# Designing a minibinder for the thioesterase YigI

YigI is a medium/long-chain acyl-CoA thioesterase, here from Xanthomonadaceae. The binder's site is a group of strands and an adjoining loop, where hydrophobic side chains lie among charged ones, most of them positive.

Target sequence: MTDAHAPAADFADRVRACFDLQPAMHLIGAELTRVDAGEVEIAMAHRDTLTQQHGFIHAGIVTTLVDSACGFAALSLMPAGSDVLSVEFKLNLLRPAAGTRFRAVGTVLKPGRTLMITRGDIFADQEGTSVLVATMLATMIRR

Starting minibinder, 69 residues: GVDWDEGRAEEFVKKLIRLLRRYGMEKEEVIRFLAEEAFEDLKDMGLVEGATLEEFKEFVEELYDELSQ

The two are predicted to dock like this:
């Protein structure tokens, strides 16, 4: 299916450059593991400093990872020199964020010229299993 | 004019105004940006589909002024 958006040839390099400059990604130990046009995956390992009082990844940290994945997915479809801002998002926590590794996949559902609707899914991995622990619907704006 | 869902549009456009102000845009810049860059997307989303550009600009200005009180 053809969407009106075609990414610039260097979109992956630009997303990686933006990712590398974000102190928050470094703070949570995030890694940019995949960049496709309109779809980005970032991952992080479990660490006790990221958890709430029962040992699950804090919902705010879950939000940081998946909101970022949504924003990078949107950025991958934007022209060079663009900046991306989150307008709004809703996170639904589905299961405890328990696992050794967490992957957030951001996907553009509806590209626009300036506004993009995205979905983010975050998975907890442990011992060969992968469980969806939260999902987000987010609106991103190009500046 | 043409009726459109002002309540749903109002809520969303206020979010955009608040965001753009936080990003450092002044009133005239906010109105211009939303009119020139976002209006067509908002129409495509079904939020302001019956509005003219001038009606939309006036709507944005009214909302901006509300948020500045």

The binder meets this site with two helices. Each variant is built on the best design so far and compared with it. All structures and effects described here come from computation, not experiment. Residues numbered above 69 always belong to the target.

## Charged contacts on the two helices

As a result of Tyr23Glu + Met45Phe, predicted affinity increases. On helix 1, Tyr23 hydrogen-bonds to target Asp83 and Arg143; Glu23 trades those bonds for a salt bridge with Arg143 and still rests against Leu85. On helix 2, Met45 only grazes target Leu115 and Ile117, whereas the phenylalanine ring lies against both and against Lys110. Charge pairing, fuller packing or both could explain the gain, and the pair is carried forward.

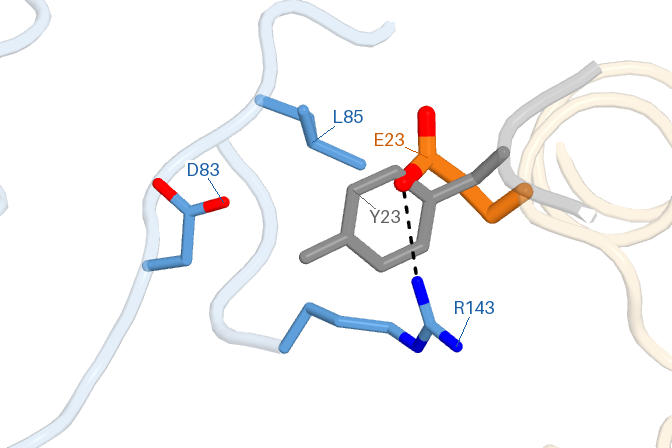
Tyr23Glu beside target Asp83, Leu85 and Arg143, with the old side chain in gray, the new one in orange and target residues in blue. Dashes in these pictures mark polar contacts in a single prediction; the description keeps to bonds found in a majority of the models.

Our calculations indicate that Glu37Gly is roughly neutral toward complex formation. Glycine gives up this helix 2 position's salt bridges with target Arg113 and Arg142 but keeps the backbone hydrogen bond to Thr114. The bridges seem to add little, as often happens where water competes for charges. Glu37 stays.

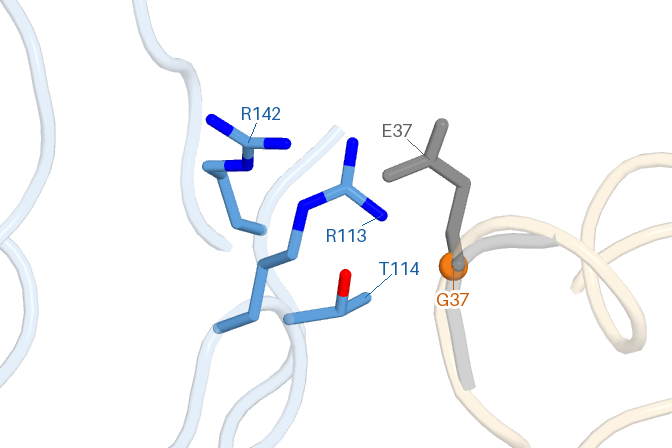
Glu37Gly with target Arg113, Thr114 and Arg142.

In this binder, Glu37Leu + Phe45Tyr sharply reduces predicted binding, leaving no reliable model of the complex. Leucine cannot pair with the target's arginines, and tyrosine brings a hydroxyl to the ring that sat against Leu115 and Ile117. Since glycine is tolerated at position 37, lost charge alone is an unlikely explanation.

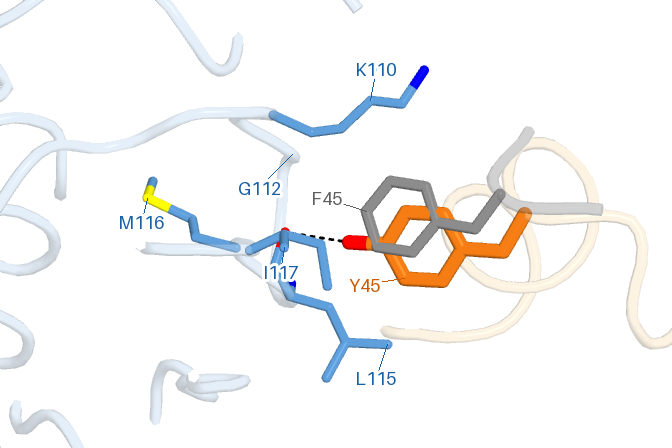
Phe45Tyr near target Lys110, Leu115 and Ile117.

Incorporating Lys15Gln + Asp44Glu is expected to reduce affinity. On helix 1, neutral Gln15 loses the lysine's salt bridge with target Glu88 and hardly reaches the surface. On helix 2, the longer Glu44 touches target Lys110 without the salt bridge that Asp44 made. Either loss could matter.

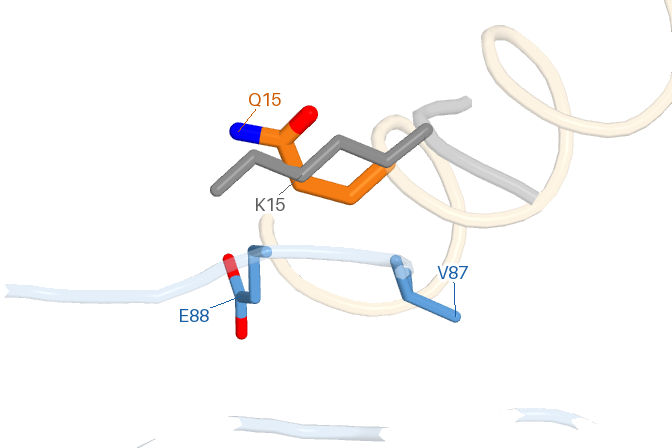
Lys15Gln with target Val87 and Glu88.

With Glu23Arg + Asp44Glu, computed affinity decreases. Arg23 still touches target Leu85 but loses Arg143, whose charge it now shares. Glu44 keeps the bridge to Lys110 this time, which points toward the charge reversal, although neither substitution is tested alone.

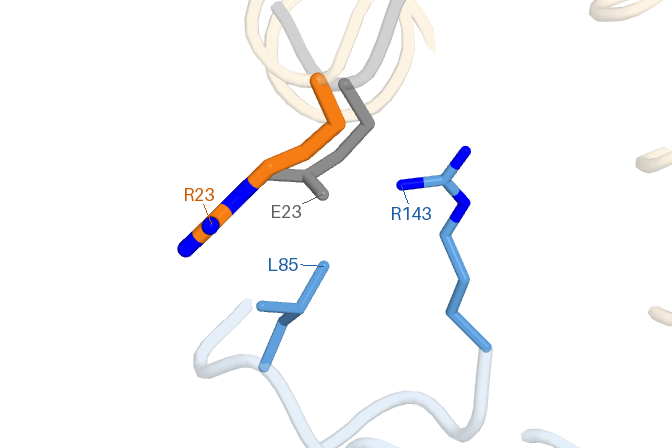
Glu23Arg with target Leu85 and Arg143.

## Helix 2 and the target loop

The calculations indicate that Asp41Arg strongly disfavors complex formation, and the binder can no longer be placed with confidence. Asp41 hydrogen-bonds to the backbone of target Arg113, Thr114 and Leu115. A small carboxylate suits such a run of backbone NH groups, whereas arginine is long, positive and itself a hydrogen-bond donor, so it probably cannot take over the role.

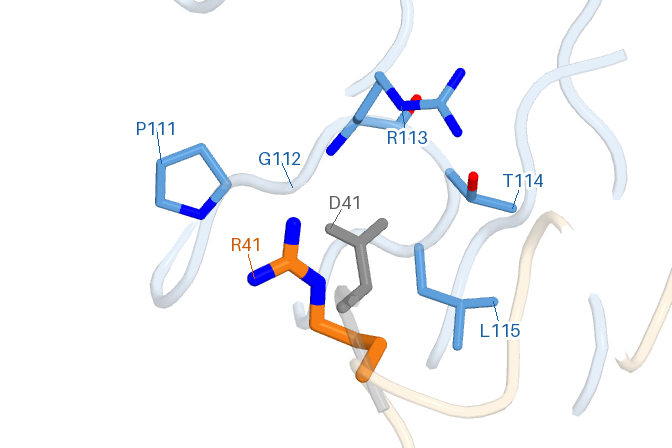
Asp41Arg beside the target segment from Pro111 to Leu115.

Here Ala38His + Asp41Phe greatly reduces modelled binding, again without a trustworthy bound structure. Phenylalanine's ring cannot replace the aspartate's hydrogen bonds. Histidine adds bulk one helical turn away, where Ala38 just brushed target Leu115, and may crowd the loop.

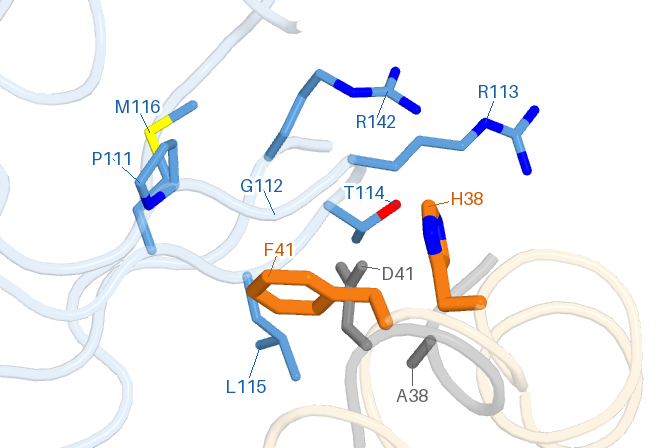
Ala38His + Asp41Phe laid onto the earlier design's pose, with target Pro111 to Met116 and Arg142.

Incorporating Leu16Met + Glu37Ser + Phe45Tyr is predicted to cut affinity severely, and no dependable arrangement emerges. The substitutions alter the residues facing target Val87, Arg113 and the Leu115 patch, respectively. Tyr45 has now appeared in two large losses, suggesting that its hydroxyl is unwelcome, but each time other substitutions accompany it.

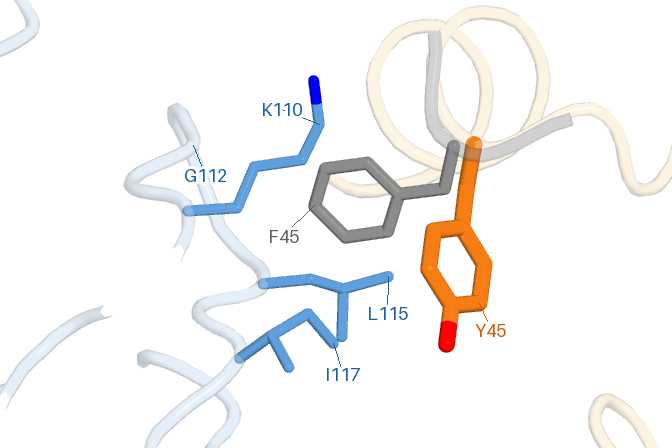
Phe45Tyr with target Lys110, Gly112, Leu115 and Ile117.

## Helix 1 and the target strands

As a result of Phe12Asn + Glu23Phe + Phe45Ala, predicted affinity falls steeply and the binder's position becomes uncertain. This variant removes the ring lying on target Val87 and Thr139, the charge paired with Arg143, and the ring covering Leu115 and Ile117. Their separate costs cannot be untangled.

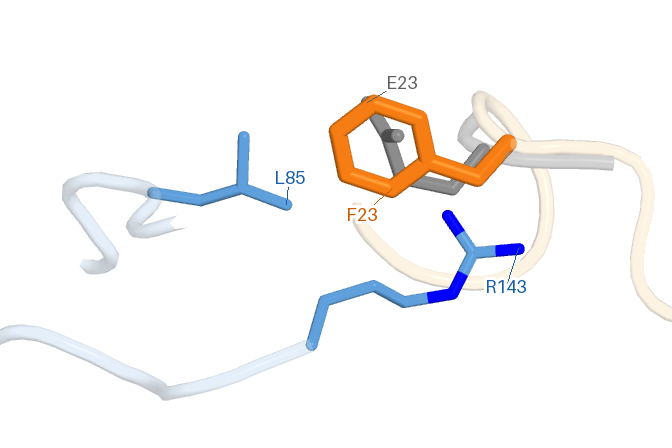
Glu23Phe laid onto the earlier design's pose, beside target Leu85 and Arg143.

Our calculations indicate that Leu16Met + Leu19Asn + Glu23Asp heavily disfavors the complex, with no convincing fit to inspect. Leu16 and Leu19 previously met target Val87, and Leu19 also met Leu85. Polar asparagine is plausibly a poor partner for these hydrophobic residues, and aspartate has less reach toward Arg143.

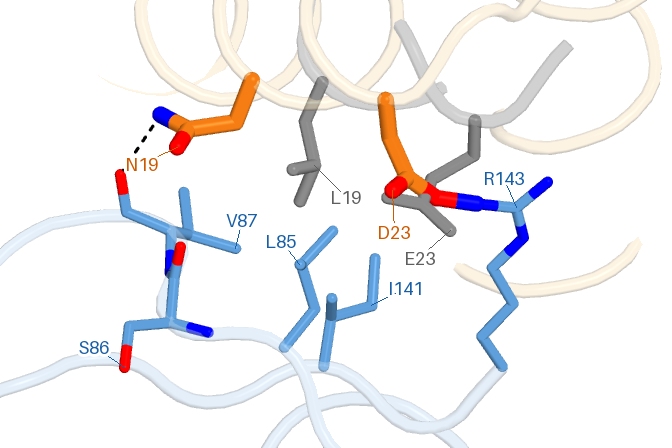
Leu19Asn + Glu23Asp with target Leu85, Val87, Ile141 and Arg143.

In this binder, Phe12Leu boosts predicted binding. Phe12 touches target Val87, Glu88 and Thr139, while the smaller leucine keeps only Glu88. Elsewhere, however, binder Leu16 gains contact with Leu115, Leu19 with Ile141 and Phe45 with Gly112, though Met25 loses Arg143. Removing the ring may let the rest of the binder settle more favorably. This becomes the best design so far.

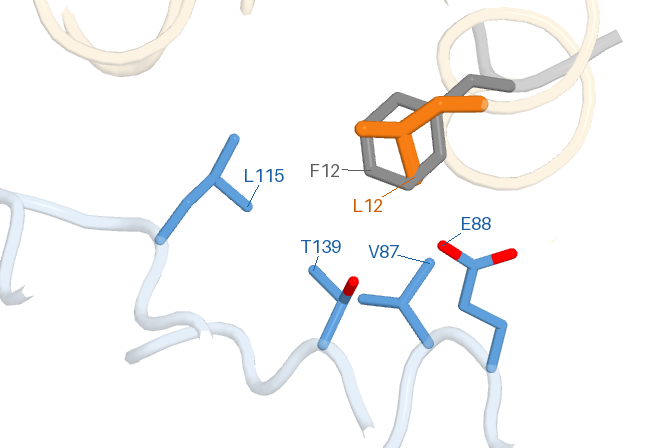
Phe12Leu with target Val87, Glu88, Leu115 and Thr139.

Incorporating Lys15Trp + Glu23Asp + Phe33Val is expected to reduce affinity greatly. Trp15 touches target Glu88 but cannot form a salt bridge, and Val33 on helix 2 loses the phenylalanine's contacts with Thr114 and Ile141. Asp23 keeps the Arg143 bridge without the glutamate's packing. The disruption seems to spread, as binder Leu19 leaves Val87 and Glu37 loses its arginine partners.

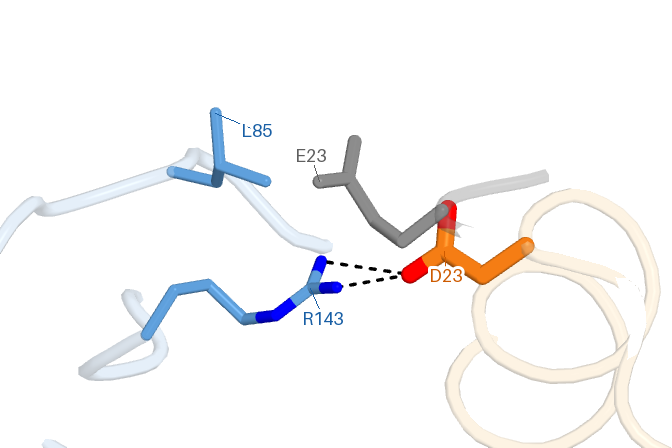
Glu23Asp with target Leu85 and Arg143.

Following Arg8Lys + Leu12Arg, computed affinity decreases. The salt bridge from binder position 8 to target Glu88 disappears, and Arg12 forms one instead. Meanwhile Leu19 loses target Ile141 and Phe33 loses Thr114, so relocating the charge pair apparently comes at a cost in packing.

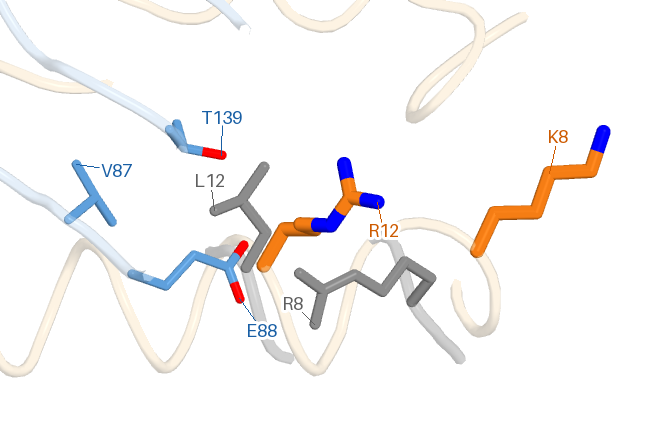
Arg8Lys + Leu12Arg with target Val87, Glu88 and Thr139.

## The hydrophobic patches and their edges

The calculations indicate that Phe45Glu disfavors complex formation. The ring spans target Lys110, Gly112, Leu115 and Ile117, while glutamate retains only Ile117. An acid near Lys110 might look attractive, yet it forms no bridge, and binder Asp44 loses its own. Leu16 and Leu19 also shed contacts. This spot appears to value nonpolar coverage over charge.

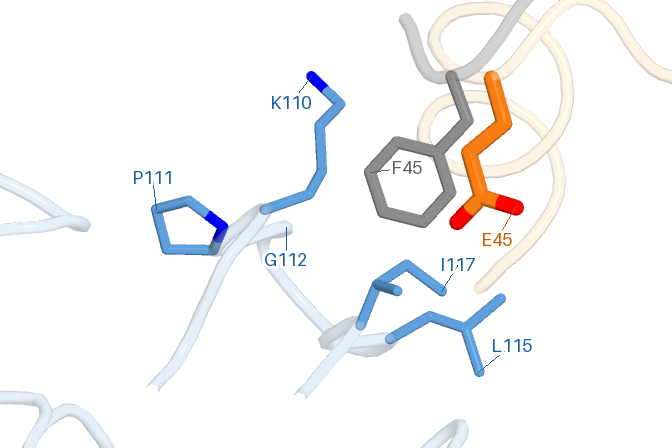
Phe45Glu with target Lys110, Gly112, Leu115 and Ile117.

In this design, Gly1Ser + Glu36His leaves modelled binding about the same. Binder position 1 makes no lasting contact in either form. On helix 2, Glu36 skims target Arg113 and His36 makes a backbone hydrogen bond to it, which needs no particular side chain. Phe45 loses touch with Gly112. Neither substitution is kept.

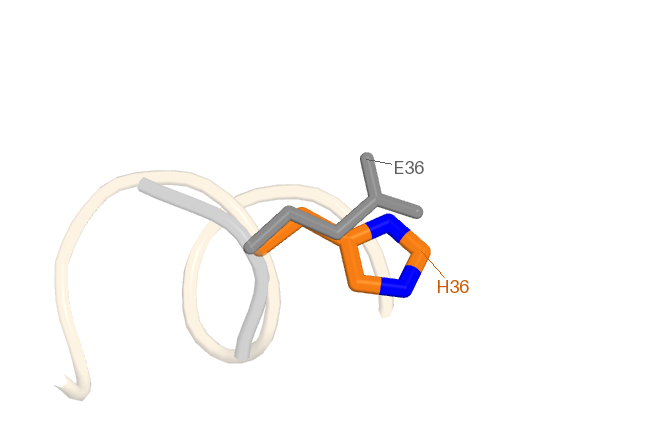
Close-up of Glu36His on the binder.

Incorporating Val2Met + Glu6Asp + Leu19Trp is predicted to boost affinity. Trp19 keeps the leucine's contacts with target Leu85, Val87 and Ile141, reaches Arg143 and hydrogen-bonds to the Ser86 backbone. Its broad ring and NH donor seem well matched to this strand. In the binder's opening loop, Met2 newly touches target Leu137, while position 6 stays out of the interface.

Binder Phe45 also gains Pro111 and a backbone hydrogen bond to Lys110, although Glu23 loses Leu85, Phe33 loses Thr114 and Glu37 loses Arg142. The credit belongs to the substitutions together, and all three enter the best design so far.

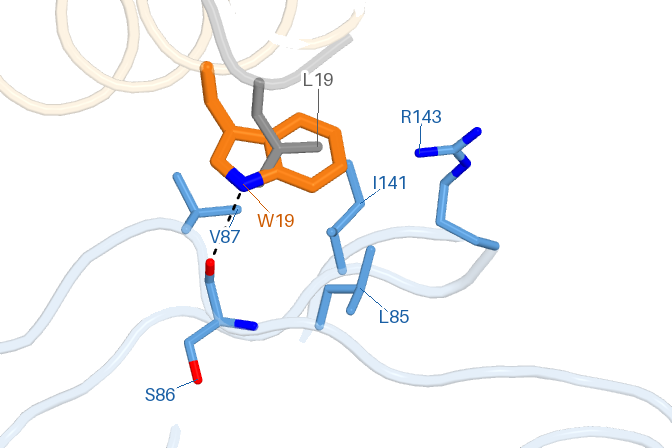
Leu19Trp with target Leu85, Ser86, Val87, Ile141 and Arg143.

## Around the target loop

As a result of Glu23Pro + Ala38Leu + Phe45Val, predicted affinity drops sharply, and the complex cannot be modelled reliably. Proline removes the charge paired with target Arg143 and may distort helix 1. Leucine adds bulk near target Leu115, while valine probably cannot cover the surface that Phe45 did.

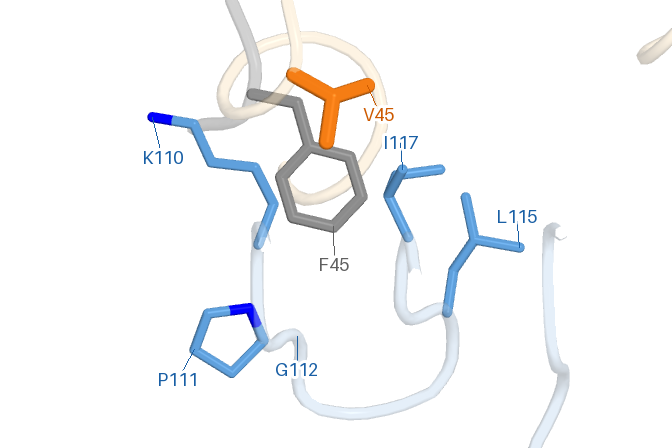
Phe45Val with target Lys110, Pro111, Gly112, Leu115 and Ile117.

Our calculations indicate that Asp41Glu strongly disfavors complex formation. Glutamate still hydrogen-bonds to the backbone of target Arg113, Thr114 and Leu115, but its packing shifts from Arg113 to Thr114. Binder Phe45 loses Gly112 and its hydrogen bond to Lys110, while Leu12 gains Glu88. These modest changes do not fully explain so large a penalty; the extra methylene may push helix 2 out of position.

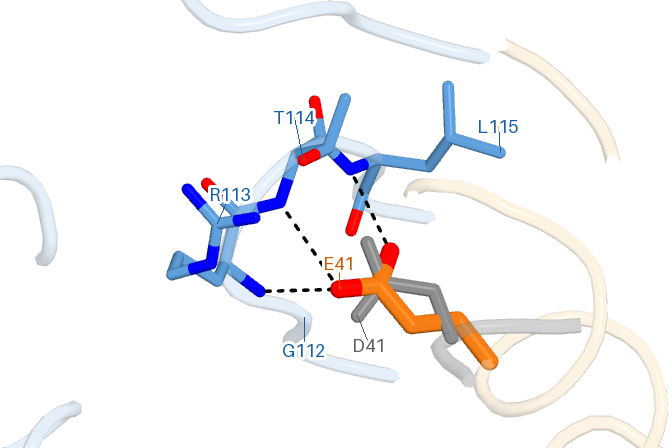
Asp41Glu with target Gly112, Arg113, Thr114 and Leu115.

In this binder, Glu37Ser + Ala38Arg + Asp41Leu drastically reduces predicted binding, with no credible bound arrangement. Leucine's side chain cannot accept the loop's hydrogen bonds, serine cannot form the salt bridge to target Arg113, and Arg38 brings bulk and positive charge to an already positive region. The loss of Asp41 may well be sufficient by itself.

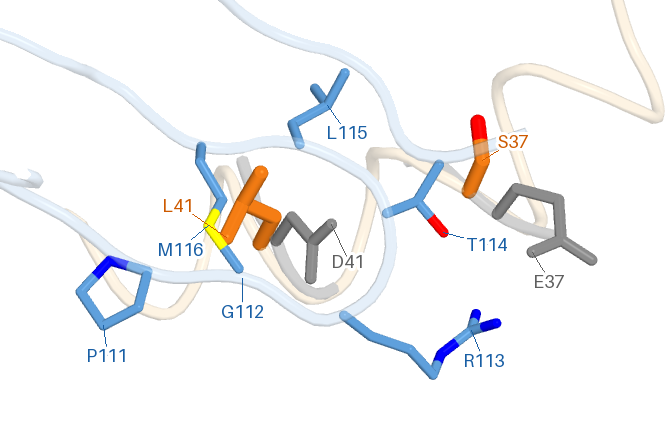
Glu37Ser + Asp41Leu laid onto the earlier design's pose, beside target Pro111 to Met116.

## The whole interface

The best design overall carries Val2Met + Glu6Asp + Phe12Leu + Leu19Trp + Tyr23Glu + Met45Phe. It is predicted to bind far better than the starting design, and its interface is modelled with confidence.

Final sequence: GMDWDDGRAEELVKKLIRWLRREGMEKEEVIRFLAEEAFEDLKDFGLVEGATLEEFKEFVEELYDELSQ

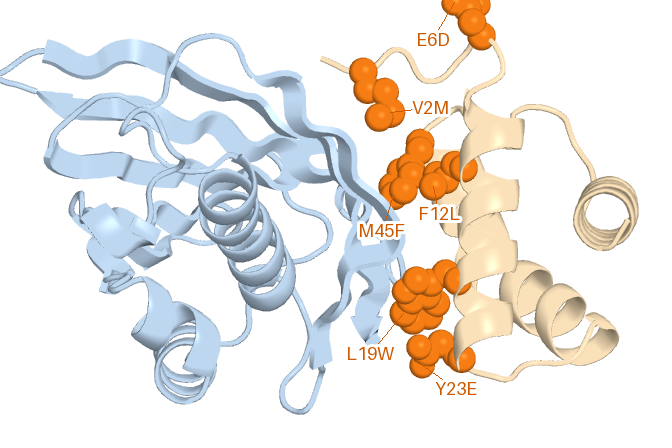
The final complex, with the target in pale blue, the binder in pale orange and side chains that differ from the start as orange spheres.

The predictions most clearly favor aspartate at binder position 41, facing the backbone of target Arg113 to Leu115. Every variant that replaces it fares far worse, even with glutamate. They also favor phenylalanine at 45 over target Leu115 and Ile117, and leucine rather than phenylalanine at 12.

With less certainty, because the evidence comes from combined substitutions, they favor tryptophan at 19 across target Leu85 to Val87, glutamate at 23 opposite Arg143, lysine at 15 opposite Glu88, phenylalanine at 33 on Ile141 and a small alanine at 38. Binder Met2, Trp4, Leu16 and Leu42 supply further nonpolar contacts, while the charges at 36 and 37 look dispensable.

The predictions argue against putting polar or small side chains on the hydrophobic patches, setting a positive charge opposite target Arg143, and adding bulk where helix 2 meets the target loop.